# Fitting a nanobody to a LytTr domain

How can one binder satisfy both oily and charged side chains on a small patch of protein? This site, on a LytTr DNA-binding domain-containing protein from Eubacterium aggregans, combines a methionine-bearing helix, an arginine-flanked strand and a tail ending in tryptophan. Every structure and binding outcome here is computed, not measured.

Target sequence: MFITAFTQYMRMALDIHAFGFLDKPIDQKAIDDIMSDFLHYQEAQGGEALPFKTKDGLRMIYPKDILYFERQHRAIHLVMSAERFWINTPTLSAVMDQMADHDFYQIHRSYIISLKHIVRIQRETVLLENGASLPLAKGRAAEFRQVYMGQMEKRW

Starting nanobody: QVQLQESGGGLVQAGGSLRLSCAASGRTSDIFKMGWFRQAPGKEREFVATVRLSDDSTVYADFVKGRFTLSRDNAKNMVYLQMNSLKPEDTAVYYCGARALIETEDELYVAVYWGQGTQVTVSS

In silico complex, binder last:
């Protein structure tokens, strides 16, 4: 898990640097600074944070704080209890790949939700802890219910 | 819809044993997990042990592993916590908890039920 998060962080940080989001060339000090920032985020929270490219730069976000991802038009919104913002990830499939080890499920072509913030599953919707009611695709409902029940049995 | 009743608490000297019981009544068929939690004054409720009803697999908190044993009697809807080698630090109110998977025509969700608690006091 650290290796995957580190690799994602390094790739995004180097892309931001290379494409002019930072005002200095990539050298050993830039790499050392990027490495130090990653280790600080991991140590400060005692867990695994994942990087997301936003319009304001690279943000380290803990999966436990994410409620869902929503595709609106050609962009993806990351939604947490206190805030939401656009991310530069191009597709929900790419989001699912990034979130593969963190208990997320795509319930609809436009929505990926955290399994950890569900209040109840309904016929055509899923209610989340922040009151959001998101559409549940009919063709995904049976598998999703099995995934949800399995997740509940893992936790107390 | 589900009621939980704990019993078996009391005062015991350090090194002693107690057996807590939890009786479940009402719509117990939806229960898939039961367990024990405890709360000492001024502290948060903490996990002690759970059992998954489908296969009787158990999980124990690190601080009680080896001293406590969780068991159950399906025919009587009973869950037990055998507590051996008790320490003053084990003094707390012990709560029985149950998780039920509720499925109606329109909804699927988890309900959580708690008993009223039973006092365990371990003297030095």
């Amino acid at each position: 898990m650290f290796i995957t998060a580190f690799t994602q962080y390094m790739r995004m940080a180097l892309d931001i640097h290379a494409f002019g989001f930072l005002d200095k060339p990539i050298d050993q000090k830039a790499i050392d600074d990027i490495m130090s920032d990653f280790l600080h985020y991991q140590e400060a929270q005692g867990g695994e944070a994942l990087p997301f490219k936003t319009k304001d730069g690279l943000r380290m976000i803990y999966p436990k704080d994410i409620l869902y991802f929503e595709r609106q038009h050609r962009a993806i919104h990351l939604v947490m209890s206190a805030e939401r913002f656009w991310i530069n990830t191009p597709t929900l499939s790419a989001v699912m790949d990034q979130m593969a080890d963190h208990d997320f499920y795509q319930i609809h072509r436009s929505y990926i939700i955290s399994l950890k913030h569900i209040v109840r599953i309904q016929r055509e919707t899923v209610l989340l802890e922040n009151g959001a009611s998101l559409p549940l695709a009919k063709g995904r409902a049976a598998e999703f219910r099995q995934v949800y029940m399995g997740q509940m049995e893992k936790r107390w | 819809q589900v009621q939980l009743q704990e019993s078996g608490g009391g005062l015991v000297q350090a090194g002693g044993s107690l057996r807590l019981s939890c009786a479940a009544s009402g719509r117990t068929s939806d229960i898939f997990k039961m367990g024990w939690f405890r709360q000492a004054p001024g502290k948060e409720r903490e996990f002690v042990a759970t059992v998954r009803l489908s296969d009787d697999s158990t999980v124990y908190a690190d601080f009680v592993k080896g001293r406590f044993t969780l068991s159950r009697d399906n025919a009587k809807n009973m869950v037990y916590l055998q507590m051996n080698s008790l320490k003053p630090e084990d003094t707390a109110v012990y709560y029985c908890g149950a998780r039920a998977l509720i499925e109606t025509e329109d909804e699927l969700y988890v309900a959580v039920y708690w008993g009223q608690g039973t006092q365990v006091t371990v003297s030095s």

Numbering is sequential along each chain, with no antibody scheme. Mutations are always in the binder, and each candidate is built on and compared with the current lead, initially the starting nanobody.

## The target's tail and its surroundings

Q: If Met34Ile, Arg99Leu and Tyr109Gln go into the binder, is the predicted complex more or less stable?

A: About equally stable, so the lead stands. Ile34 gives up methionine's faint contact with target Trp156, while Leu99 keeps arginine's packing there and adds target Met152. Gln109 rests against target Arg120 as tyrosine does. Gains and losses nearby may cancel out.

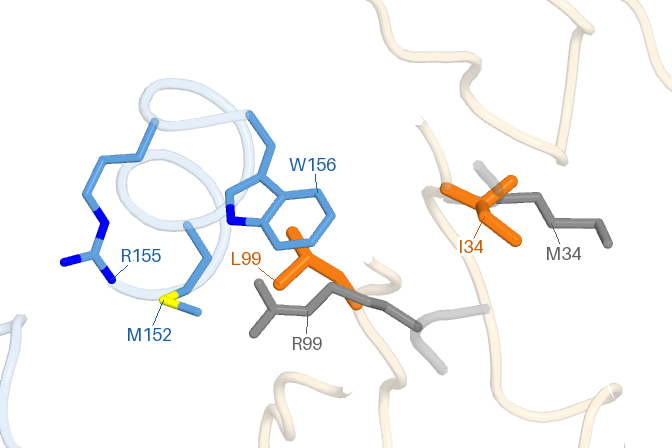
Arg99Leu and Met34Ile near target Met152, Arg155 and Trp156, with old side chains gray, new ones orange and target residues blue. Throughout, dashed lines are the polar contacts of just the one model drawn; the description keeps to bonds found in a majority of the models.

Q: Is weaker binding predicted with Lys33Leu, Val110Pro and Ala111Lys?

A: Yes, far weaker binding is predicted, and no reliable complex emerges. In the lead, CDR1's Lys33 hydrogen-bonds to the backbone of target Glu153 and Arg155, which leucine's side chain cannot do. Proline may also distort CDR3 where Val110 meets target Tyr148 and Met152. Ala111 has no lasting contact to lose.

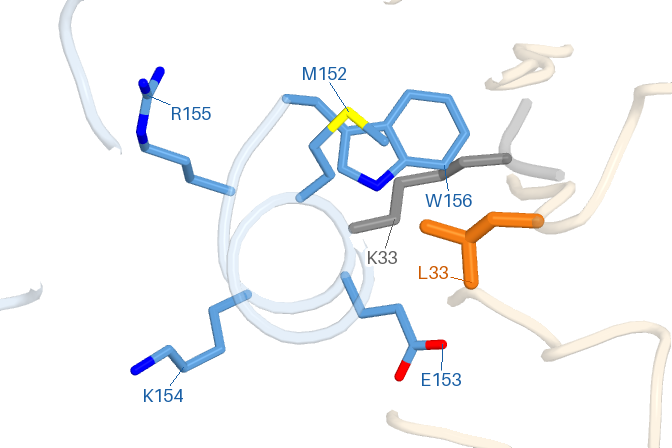
Lys33Leu beside target residues Met152 through Trp156.

Q: Suppose someone swaps in Lys33Arg, Thr50Phe and Gly97Met. Is that a predicted upgrade for binding?

A: Yes, an upgrade, and this becomes the current lead. Arg33 keeps lysine's backbone hydrogen bonds and adds target Met152. In CDR2, Phe50 packs against target Trp156, which threonine only grazes; Met97 makes no lasting contact. The binder's unchanged Arg52 now bonds to the backbone of target Glu153 and Lys154. Arginines suit the exposed carbonyls at a helix end, and aromatic rings suit tryptophan, so both may contribute.

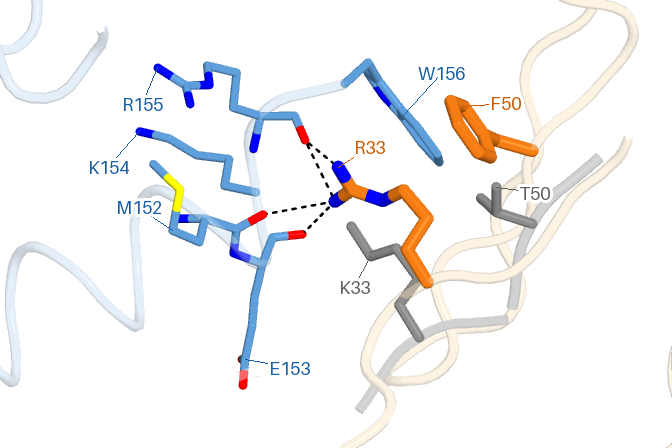
Lys33Arg and Thr50Phe beside target residues Met152 through Trp156.

Q: My colleague expects Phe50Ile, Arg52Asp and Asp106Gln to weaken binding. Do the predictions agree?

A: Yes, by a wide margin, with no dependable placement of the binder. Ile50 removes the ring beside target Trp156, Asp52 puts negative charge where arginine meets backbone carbonyls, and neutral Gln106 cannot keep CDR3's salt bridge to target Arg123. Any of these could be responsible.

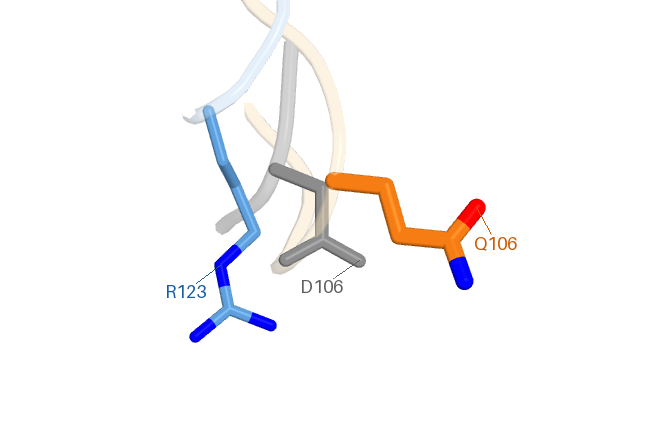
Asp106Gln beside target Arg123.

Q: Could Arg33Gly, Arg52Ser and Val110Arg cost the binder some of its grip?

A: Yes, the modelled grip loosens greatly. Gly33 loses arginine's hold on the target's tail, and Ser52 keeps the bond to target Glu153 but not Lys154. Arg110 preserves valine's packing and adds a hydrogen bond to target Tyr148, apparently too little compensation.

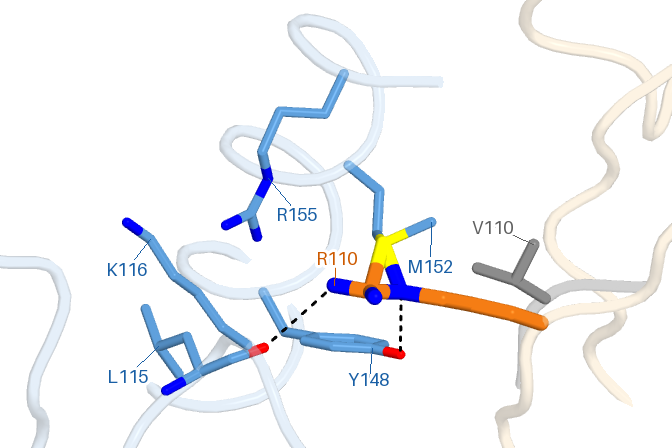
Val110Arg near target Tyr148, Met152 and Arg155.

Q: With Arg52Tyr, Asp106Phe and Glu107Asn, is the computed complex more or less stable?

A: Much less stable, and its geometry is uncertain. Tyrosine replaces the arginine bonded to the target's helix end. The other mutations remove the acids paired with target Arg123 and Arg120, so lost charge complementarity is a plausible cause.

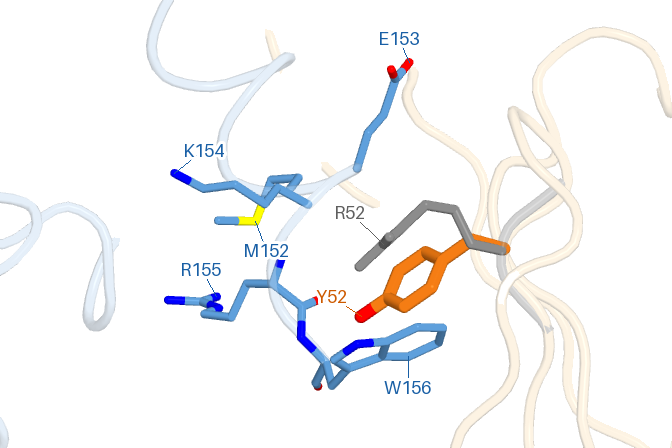
Arg52Tyr, overlaid on the lead's pose, beside target residues Met152 through Trp156.

## CDR3 along the helix and strand

Q: Should we expect poorer binding from Arg99Leu, Leu101Phe and Glu103Met?

A: No, better binding is predicted, and this candidate takes the lead. The binder shifts position. Phe101 retains leucine's packing on target Met149 and Met152 and extends to Glu153. Met103 settles against target Met149, which glutamate only brushes, while Leu99 has no lasting contact. Fuller nonpolar coverage of the helix probably helps.

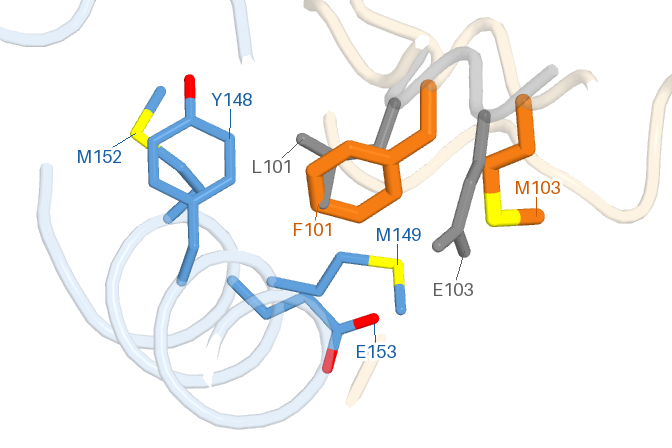
Leu101Phe and Glu103Met near target Met149, Met152 and Glu153, with the old binder overlaid on the new pose.

Q: Suppose Phe101Arg, Tyr109Gln and Val110Thr go in. Do the predictions show an upgrade?

A: No, a steep downgrade, without a trustworthy complex. Arg101 brings charge to the target's methionines, and Thr110 adds polarity near target Tyr148 and Met152. Gln109, replacing the ring against target Arg120, appears earlier in a candidate predicted to bind comparably, so the other mutations are likelier suspects.

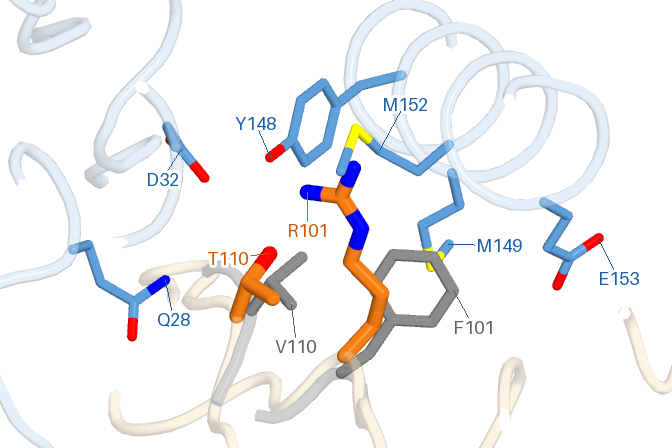
Phe101Arg and Val110Thr, overlaid on the lead's pose, near target Tyr148, Met149 and Met152.

Q: Is a colleague justified in expecting poorer binding from Thr58Leu, Glu107Tyr and Val110Ala?

A: Yes, predicted binding is far poorer. Tyr107 forfeits the salt bridge to target Arg120, and Leu58 loses a faint contact with target Trp156. The binder moves, leaving Tyr107 and Ala110 skimming target Gln8 and Met12, respectively. The missing acid may help position CDR3.

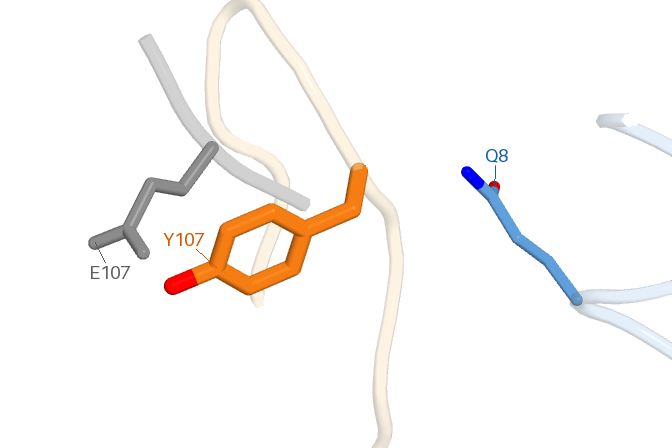
Glu107Tyr near target Gln8, with the old binder overlaid on the new pose.

Q: Might Phe50Met, Asp106Ser and Tyr109His loosen the binder's hold?

A: Yes, the modelled hold loosens. Met50 still packs against target Trp156, and His109 keeps target Arg120 while adding Phe21. Ser106 preserves the backbone hydrogen bond to target Arg123 but loses the salt bridge, suggesting that the charge matters too.

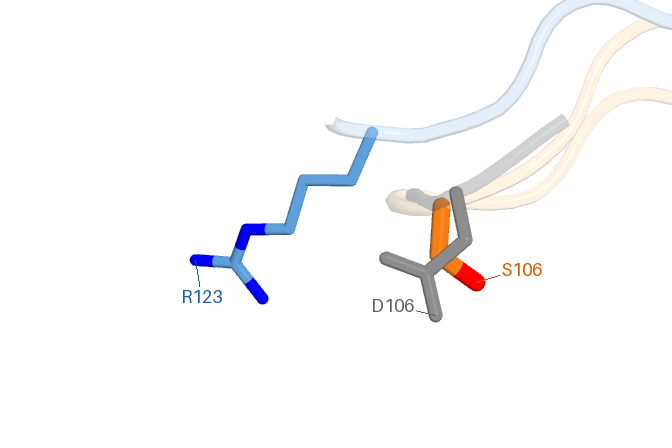
Asp106Ser beside target Arg123, with the old binder overlaid on the new pose.

Q: If Glu107Asp and Val112Glu go in, is the predicted complex more or less stable?

A: More stable, and both mutations are carried forward. The shorter Asp107 keeps glutamate's packing and salt bridge with target Arg120. Neither residue at binder position 112 makes lasting contact. The binder shifts, but these contacts do not explain the gain.

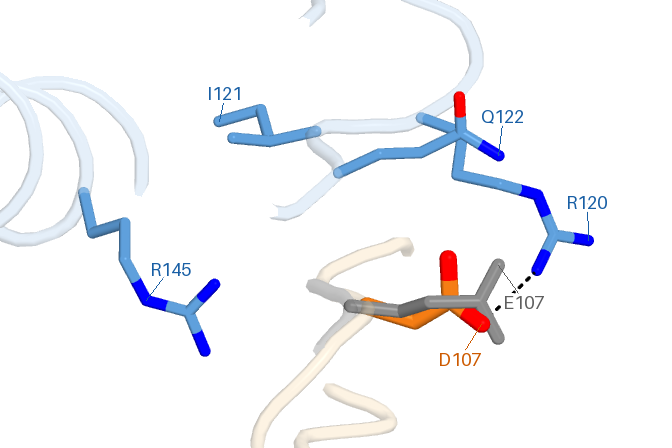
Glu107Asp near target Arg120, Ile121, Gln122 and Arg145.

## The helix face and its end

Q: Is weaker binding expected with Arg33Lys, Phe50Thr and Phe101Leu?

A: Yes, much weaker binding is predicted for these returns to starting residues. Lys33 and Thr50 both hydrogen-bond to the target's backbone, but the binder's Arg52 loses its bonds to the helix end. Leu101 keeps target Met149 while losing Met152 and Glu153. The larger side chains seem to fit better as a set.

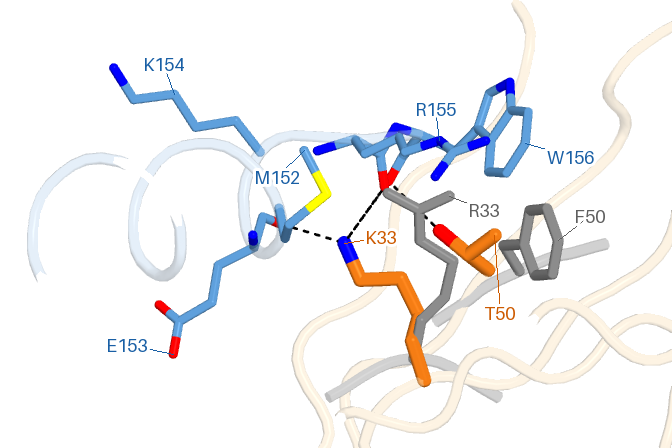
Arg33Lys and Phe50Thr beside target residues Met152 through Trp156.

Q: Suppose we try Val59Ile, Phe101Asn and Thr104Ile. Is an upgrade predicted?

A: No, a severe downgrade, with no credible binding geometry. In the lead, Val59 packs against target Trp156 and Thr104's backbone bonds to target Arg145. Isoleucine could in principle preserve both, which casts suspicion on small, polar Asn101 facing the target's methionines.

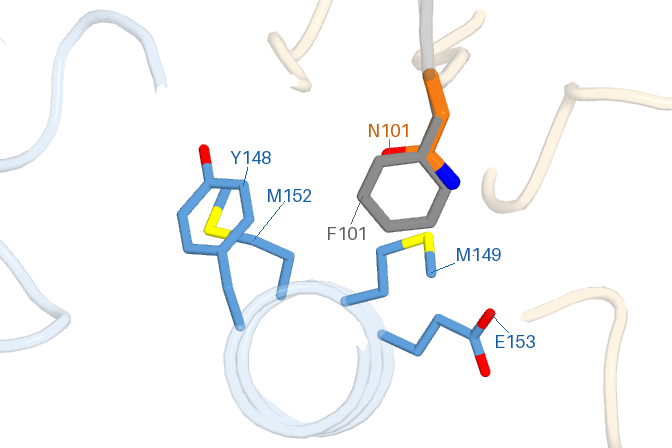
Phe101Asn, overlaid on the lead's pose, near target Met149, Met152 and Glu153.

Q: My colleague predicts that the candidate with Phe101Ser and Leu108Ala binds more poorly than the current lead. What is your opinion?

A: The predictions strongly support your colleague. Ser101 trades packing across the helix for a hydrogen bond to target Glu153. Ala108 keeps its backbone bond to target Ile121 but no longer reaches Tyr148 or Met149. A new polar contact apparently cannot replace so much nonpolar surface.

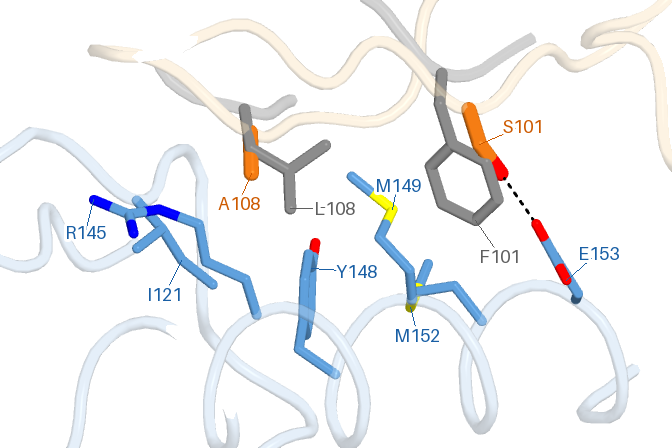
Leu108Ala and Phe101Ser near target Ile121, Tyr148, Met149 and Glu153.

Q: Could Phe50Tyr, Thr58Lys and Phe101His cost the binder some grip?

A: Yes, the computed grip loosens sharply, and no convincing complex forms. Tyr50 adds a hydroxyl and Lys58 a charge where the lead meets target Trp156, while His101 offers the helix a more polar ring. Keeping rings may not suffice, though no single mutation can be blamed.

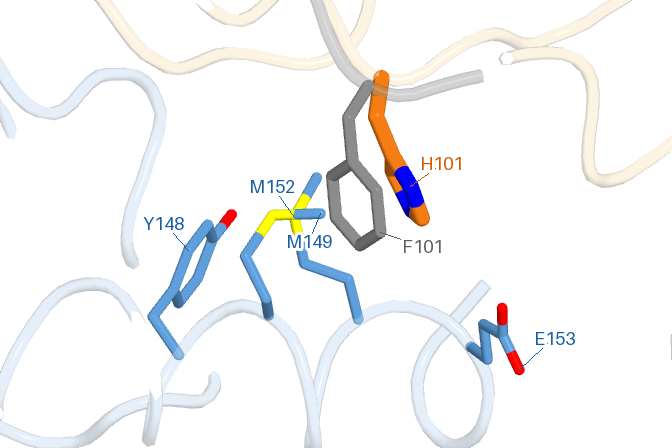
Phe101His near target Tyr148, Met149, Met152 and Glu153.

## The whole interface

The best design carries Lys33Arg, Thr50Phe, Gly97Met, Arg99Leu, Leu101Phe, Glu103Met, Glu107Asp and Val112Glu. Its interface is confidently modelled, and its predicted binding is far better than the start's.

Final sequence: QVQLQESGGGLVQAGGSLRLSCAASGRTSDIFRMGWFRQAPGKEREFVAFVRLSDDSTVYADFVKGRFTLSRDNAKNMVYLQMNSLKPEDTAVYYCMALAFIMTEDDLYVAEYWGQGTQVTVSS

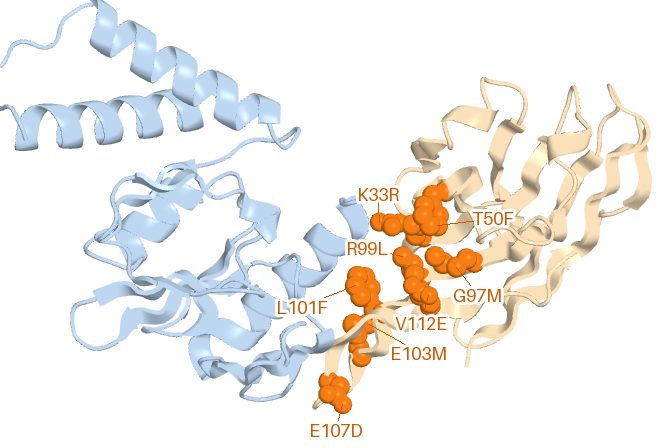
The final complex, with the target pale blue, the binder pale orange and side chains that differ from the start as orange spheres.

Because mutations arrive in groups, individual preferences remain inferences. At the target's helix end and tail, the predictions favor binder arginines at 33 and 52 to bond with the backbone, and Phe50 and Val59 against target Trp156. Along the helix, they favor nonpolar binder residues: Phe32, Phe101, Met103, Leu108 and Val110. At the strand, they favor binder acids at 106 and 107 facing target Arg123 and Arg120, with backbone pairing from binder Asp106 and Leu108.

They disfavor removing those charges, shrinking binder Leu108 or Phe50, and placing polar or charged side chains at binder position 101, against the target's methionines.